User: The target is a bacterial GIY-YIG domain-containing protein.

Target sequence: MDLKKGVYLLITELRESMYIEVGKLGVFFFPGGYYVYTGSAMNGISQRVGRHVSQRKRLRWHIDYFLRYGVVKGIIVLSSEDKIECRVNQMVKTLFKGRVIVPGFGSSDCKEKCGSHLLLIEKDGFNQGLLEKLLNQARKKSLLSFS

Starting nanobody, numbered sequentially along the chain: EVQLVESGGGLVQAGDSLRLSCTASGRTSDYPSKAWFRQAPGKEREFVSVIIGSGIRTDYADSVRGRFSISADSAKNTVYLQMNSLKPEDTAVYYCAVSRIIRLDGPPGPGDIDHWGQGTQVTVSS

Predicted starting complex, target first:
Amino acid sequence: MDLKKGVYLLITELRESMYIEVGKLGVFFFPGGYYVYTGSAMNGISQRVGRHVSQRKRLRWHIDYFLRYGVVKGIIVLSSEDKIECRVNQMVKTLFKGRVIVPGFGSSDCKEKCGSHLLLIEKDGFNQGLLEKLLNQARKKSLLSFS
Amino acid sequence: EVQLVESGGGLVQAGDSLRLSCTASGRTSDYPSKAWFRQAPGKEREFVSVIIGSGIRTDYADSVRGRFSISADSAKNTVYLQMNSLKPEDTAVYYCAVSRIIRLDGPPGPGDIDHWGQGTQVTVSS
């Protein structure tokens, strides 16, 4: 169906603060709130995104451990032949003043040394205002504008 | 649990207008994309229009662009499809749909849809 490469943003909600074990990275305290995970897929965005929202999956990536408790509220998908995941993550961090909870989360392939591809953002839930802000930045290609 | 109920379908003549409505019940905050698809006899279900959020982005299939308009009323949890200058080729069952996926690289496909309505028939006679 969709075999396009690209980047996606998982908008998630952790409804209460808790400790979560993230694979071999260890156990971390996650404040309740909204998190944005930036990921990419080489063999098809639709298939990768579908897996993330599935209730029946093995724990394979760092994001899998978080999603045992976090709820996906929306997914923004951008097709790209370029490997722009790290740059998109840095833009999200700057734009939404993203806070790192787990150093090294989802960033093993990151050339830009992002620190983490899972970012805590405003606690004020996923809503139309947050969605509008993300969409406006994506439409202006601010998330994809790299020099 | 989300349920989608379409209304407003019917039989009209070419050139007429028709307005479809889709009212959602249950929790819809997880589904930022709301769309209309249609299926003509013997054909695959095809994209017609999508609205993101309360209208910050809309998109249309080329075959309906300029004739159809999608809108939403958040307070009523309802999405509308205004269909003007109807043609016999617009004859189909029209489906309301919602998705948690927002594509920036094109319209949603059927595989992106989380919930479908049961559909409403639109028939355009010449």

Advisor: All structures and binding outcomes here come from a model's predictions, not from measurement.

User: The first step puts proline in place of Arg103 in the binder's CDR3. The arginine forms a salt bridge with target Asp2 and a hydrogen bond with Ser46. What happens?

Advisor: Computed binding goes down, so the starting sequence remains the working design. Proline rests against target Met1, and binder Asp105 loses its hydrogen bond to target Ser79. Losing these polar links probably explains the drop.

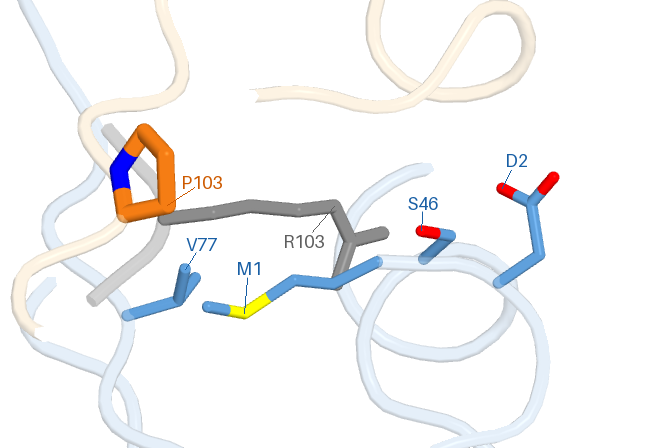
Proline in place of Arg103 near target Met1, Asp2 and Ser46, with the old side chain gray, the new one orange and target residues blue. In every panel, a dashed line is a polar contact in that particular model; some don't hold up in repeat predictions, and the text doesn't count them.

User: Next is tyrosine in place of Arg27 in CDR1, with methionine in place of Leu104. Arg27 lies near the target's positive Arg15 and Lys73; Leu104 touches target Ile76, Leu78 and Ala138.

Advisor: The ranking is about level, and neither edit is kept. Tyrosine finds no lasting contact, while methionine trades Ala138 for target Leu135. Swapping one sizeable hydrophobic side chain for another plausibly changes little.

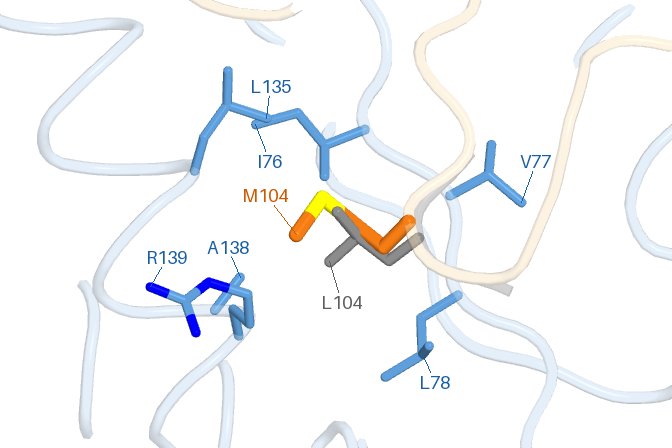
Methionine in place of Leu104, with target Ile76, Leu78, Leu135 and Ala138.

User: What about valine in place of Ile102 and glutamate in place of Asp105? Ile102 pairs its backbone with target Ile75 and Val77 and packs against Ile76 and Leu131. Asp105 hydrogen-bonds to target Ser79.

Advisor: This scores below the working design and is dropped. The binder shifts: valine keeps only Ile75, and glutamate forms a salt bridge with target Lys73. The disturbed strand pairing may be the cost, though either edit could cause it.

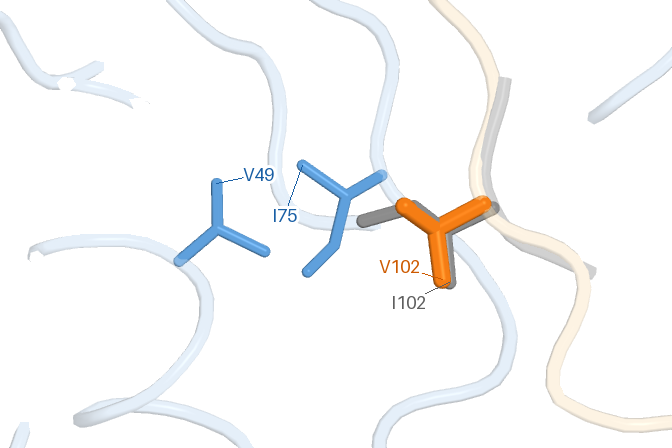
Valine in place of Ile102 beside target Val49 and Ile75, with the old binder overlaid on the new pose.

User: And phenylalanine in place of Tyr31, with alanine in place of Leu104? Tyr31, in CDR1, has no stable contact. Leu104 lies against target Ile76, Leu78 and Ala138, its backbone bonded to Val77.

Advisor: The pair ranks higher and enters the working design. Phenylalanine also stays clear of the target. Alanine keeps the backbone bond and touches target Ala138 and Arg139, while binder Arg57 gains contact with target Leu135 and Arg139. A smaller residue may let the binder settle better, but this step cannot separate the edits.

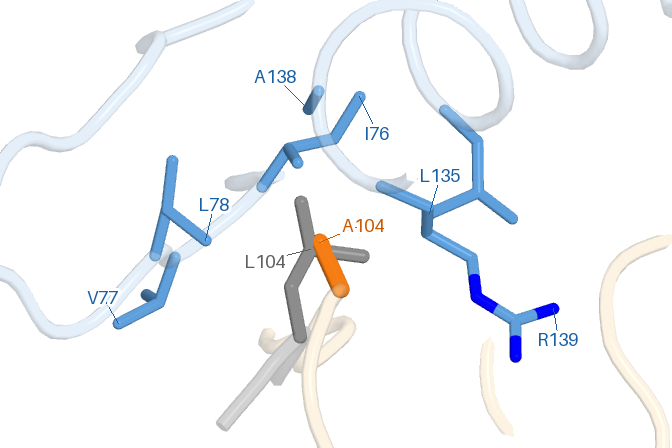
Alanine in place of Leu104, with target Val77, Ala138 and Arg139.

User: Now valine in place of Ile56, a CDR2 residue resting on the target's helical Leu131 and Glu132?

Advisor: Computed binding is essentially unchanged, so isoleucine stays. Valine holds those contacts and adds target Gln128. Both side chains branch close to the backbone, which may make them interchangeable here.

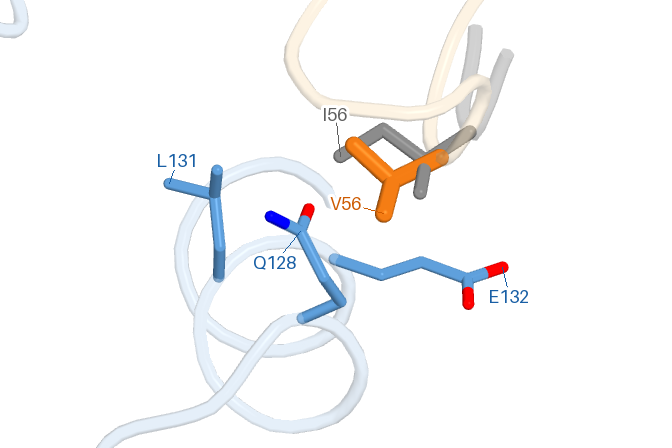
Valine in place of Ile56, with target Gln128, Leu131 and Glu132.

User: Then leucine in place of Ile56, over that same helix, with serine in place of Asp105, which now touches target Leu78 and bonds to the Ser79 backbone?

Advisor: That is inferior by the score and is set aside. Leucine retains Leu131 and Glu132, but serine has no steady partner, and binder Arg57 leaves target Leu135. Either leucine's different shape or the lost aspartate contacts could be responsible.

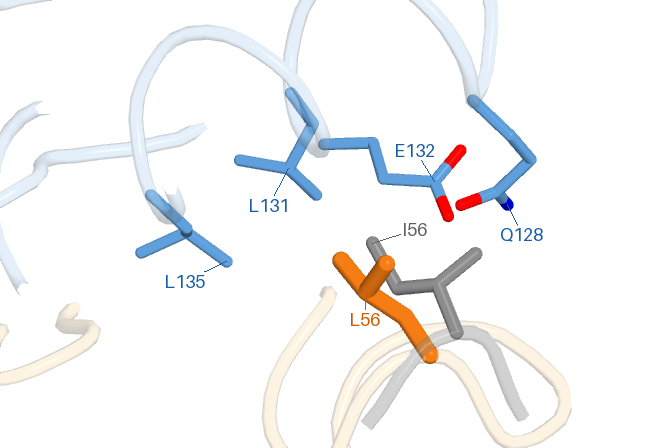
Leucine in place of Ile56, with target Leu131, Glu132 and Leu135.

User: How about serine in place of Arg27, near target Arg15, and alanine in place of Arg103, which bonds to target Asp2 and Ser46?

Advisor: The variant ranks lower, so both arginines stay. Serine makes no regular contact, and alanine only grazes target Val77. As with proline, position 103 is left without a polar partner, a likely cost, although serine may contribute.

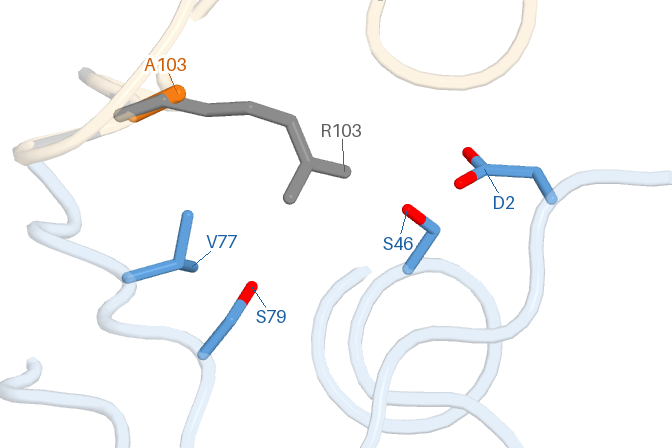
Alanine in place of Arg103, with target Asp2, Ser46 and Val77.

User: In CDR1, what of tyrosine in place of Ser29 and glycine in place of Asp30? Ser29 brushes target Lys73, and Asp30 forms a salt bridge with it.

Advisor: Computed binding goes down sharply, and both are discarded. The model cannot place this binder reliably, so new contacts cannot be read. Losing the salt bridge, adding bulk or loosening the loop might each matter.

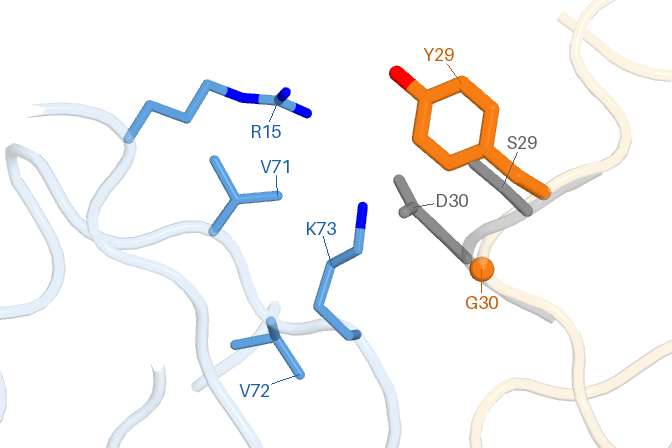
Tyrosine in place of Ser29 and glycine in place of Asp30, with target Arg15 and Lys73.

User: Suppose glutamate goes in place of Arg103, reversing the charge that pairs with target Asp2?

Advisor: It scores above the working design and is carried forward. Glutamate forms a salt bridge with target Arg48, although binder Asp105 loses its hold on target Leu78 and Ser79. This position can reach partners of either charge, and Arg48 appears the more useful.

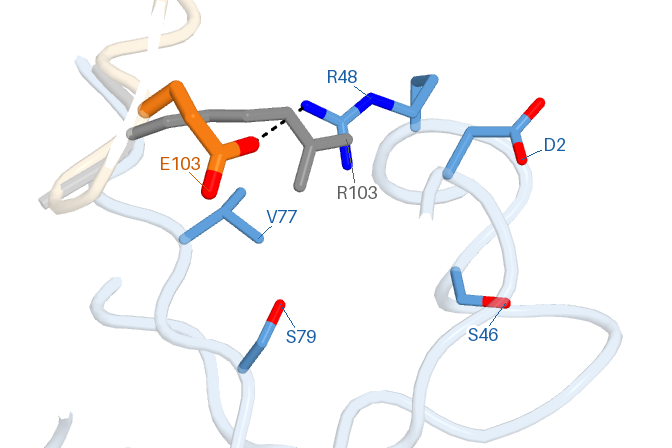
Glutamate in place of Arg103, with target Asp2, Ser46 and Arg48.

User: Next, valine in place of Ile102 and leucine in place of Ala104. Ile102 currently packs against target Ile76 and Leu135, and Ala104 against Leu78.

Advisor: This ranks far lower and is not adopted. Both positions keep their backbone bonds. Valine loses Leu135, while leucine spreads across target Ile76, Leu78, Leu134, Leu135 and Ala138. Binder Ser29 and Pro32 lose target Lys73 and Gly74, so the reshaped packing may displace CDR1.

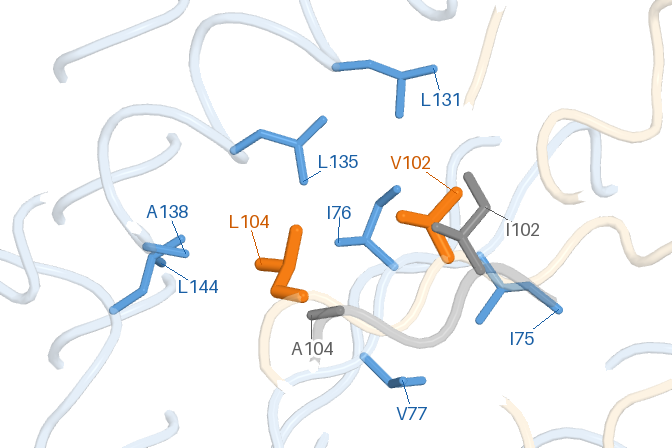
Valine in place of Ile102 and leucine in place of Ala104, with target Ile76, Leu135 and Ala138.

User: What does leucine in place of Ala104 do alone, where alanine touches target Leu78 and bonds to the Val77 backbone?

Advisor: Computed binding goes down, and alanine stays. Leucine adds target Ile76 and Ala138, but binder Arg100 loses its packing on target Val72. Extra contact is no guarantee of better fit: the bulk may unsettle the loop. The milder drop suggests valine also hurt in the previous step.

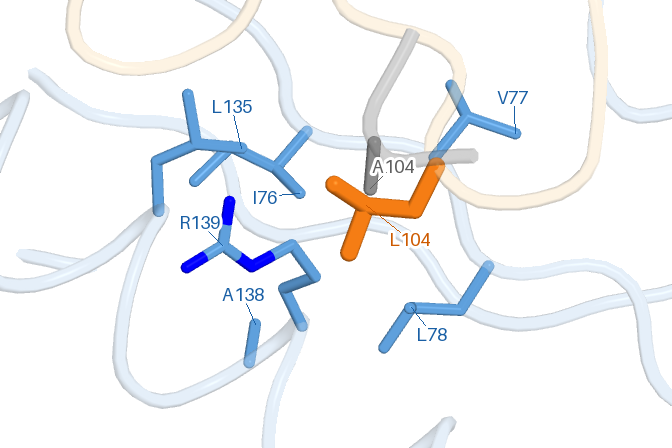
Leucine in place of Ala104, with target Ile76, Leu78 and Ala138.

User: And glutamate in place of Ile56, with asparagine in place of Arg100? Ile56 covers target Gln128, Leu131 and Glu132. Arg100, in CDR3, lies against target His52 and Val72 and bonds to the Val72 and Ile75 backbones.

Advisor: The result is far inferior by the score, so neither survives. The binder moves, glutamate loses the helix, and asparagine keeps only the backbone bond to Ile75. Glutamate may be repelled by Glu132, and asparagine may be too short and polar to pack.

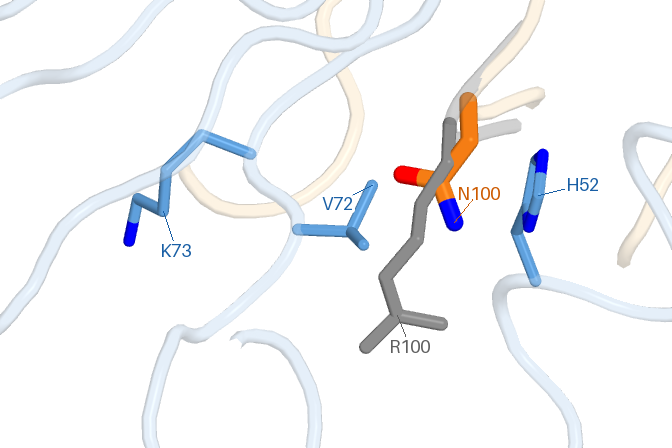
Asparagine in place of Arg100, with target His52, Val72 and Lys73.

User: What about leucine in place of that same Arg100, plus arginine in place of Gly109, a CDR3 residue with no stable target contact?

Advisor: Computed binding goes up, and both join the working design. Leucine packs against target His52 and Lys73 and keeps the Ile75 backbone bond, suggesting that packing matters more here than positive charge. Arginine lies against target Arg48 despite their like charges, perhaps offset by binder Glu103. Either edit could supply the gain.

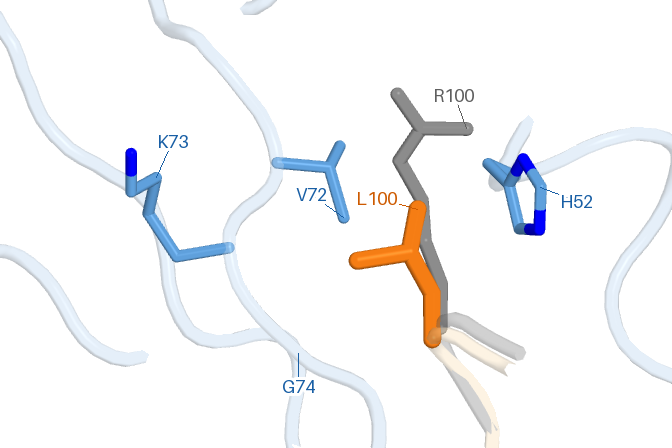
Leucine in place of Arg100, with target His52 and Lys73.

User: Then leucine in place of Ala104, beside target Leu78, and glycine in place of Arg109, against target Arg48?

Advisor: It scores far below the working design, which stands. Leucine again adds target Ile76 and Ala138, glycine loses Arg48, and binder Ile102 comes off target Leu135. The fall exceeds leucine's earlier one alone, hinting that Arg109 contributes, though the surrounding sequence differs.

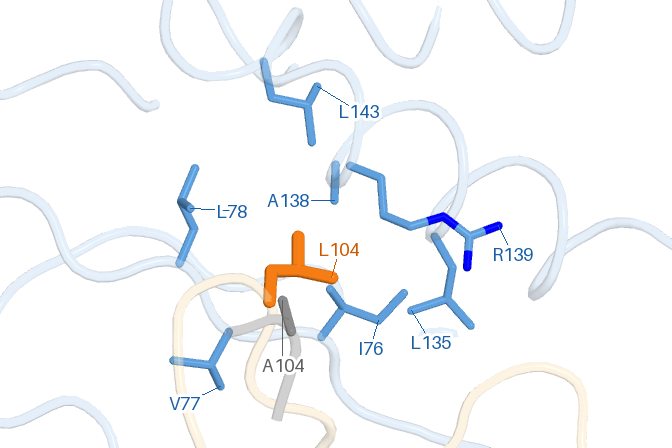
Leucine in place of Ala104, with target Ile76, Leu135 and Ala138.

User: How does glutamate fare in place of Ile102, which nestles among target Ile76, Leu131 and Leu135?

Advisor: It ranks much lower and is dropped. No dependable pose emerges. Burying a charge among those hydrophobic side chains would probably be costly.

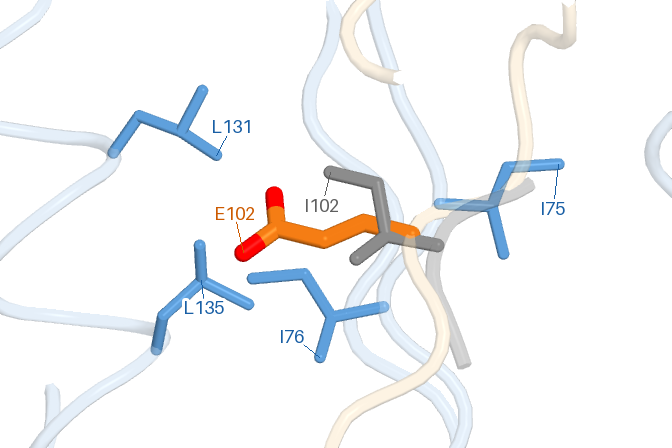
Glutamate in place of Ile102, overlaid on the earlier pose, with target Ile76, Leu131 and Leu135.

User: And phenylalanine in place of Ile101, with glutamate in place of Arg109? Both current residues touch target Arg48, and Ile101 also meets Val49 and Ile75.

Advisor: The pair is inferior by the score and is left out. Phenylalanine trades Arg48 for target Val77, and glutamate forms a salt bridge with target Lys4 instead. Both thus leave Arg48, which may outweigh the new contacts.

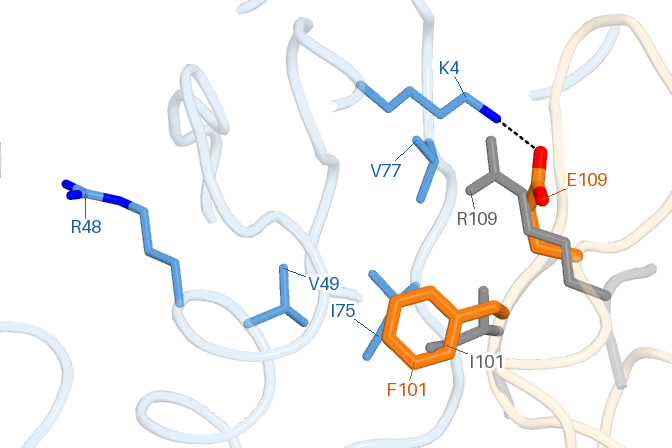
Phenylalanine in place of Ile101 and glutamate in place of Arg109, with target Lys4, Arg48 and Val77.

User: Which design is best overall, and what does this target want?

Advisor: The best carries Phe31, Leu100, Glu103, Ala104 and Arg109. It ranks far higher than the start, with a confidently predicted interface.

Final sequence: EVQLVESGGGLVQAGDSLRLSCTASGRTSDFPSKAWFRQAPGKEREFVSVIIGSGIRTDYADSVRGRFSISADSAKNTVYLQMNSLKPEDTAVYYCAVSLIIEADGPPRPGDIDHWGQGTQVTVSS

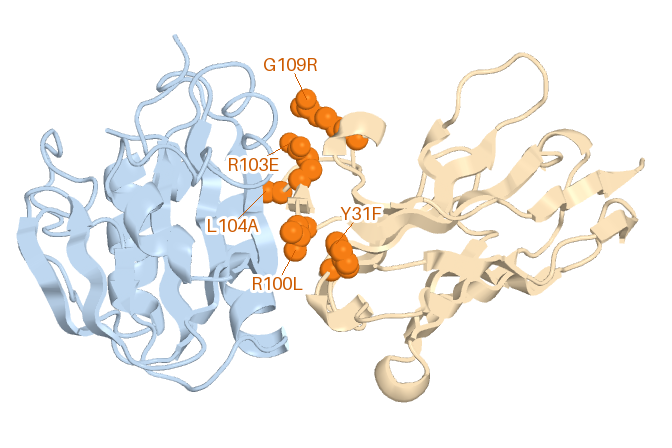
The final complex, with the target pale blue, the binder pale orange and side chains that differ from the start as orange spheres.

The predictions favor a CDR3 whose positions 100, 102 and 104 pair their backbone with the target strand at Ile75 and Val77. Along it, they favor isoleucine at 102 against target Ile76, Leu131 and Leu135, a small alanine at 104, and an acid at 103 facing target Arg48. Leu100 and Arg109 are favored together, and Ile101 is worth retaining.

On the flanks, the favored design keeps binder Asp30 paired with target Lys73, Asp105 now paired with target Lys141, and isoleucine at 56 on the helix, where valine does about as well.

The predictions argue against glutamate at 102, proline at 103 and leucine at 104. Valine at 102, glutamate at 56, asparagine at 100 and glycine at 30 also look risky, though each appears only alongside another edit.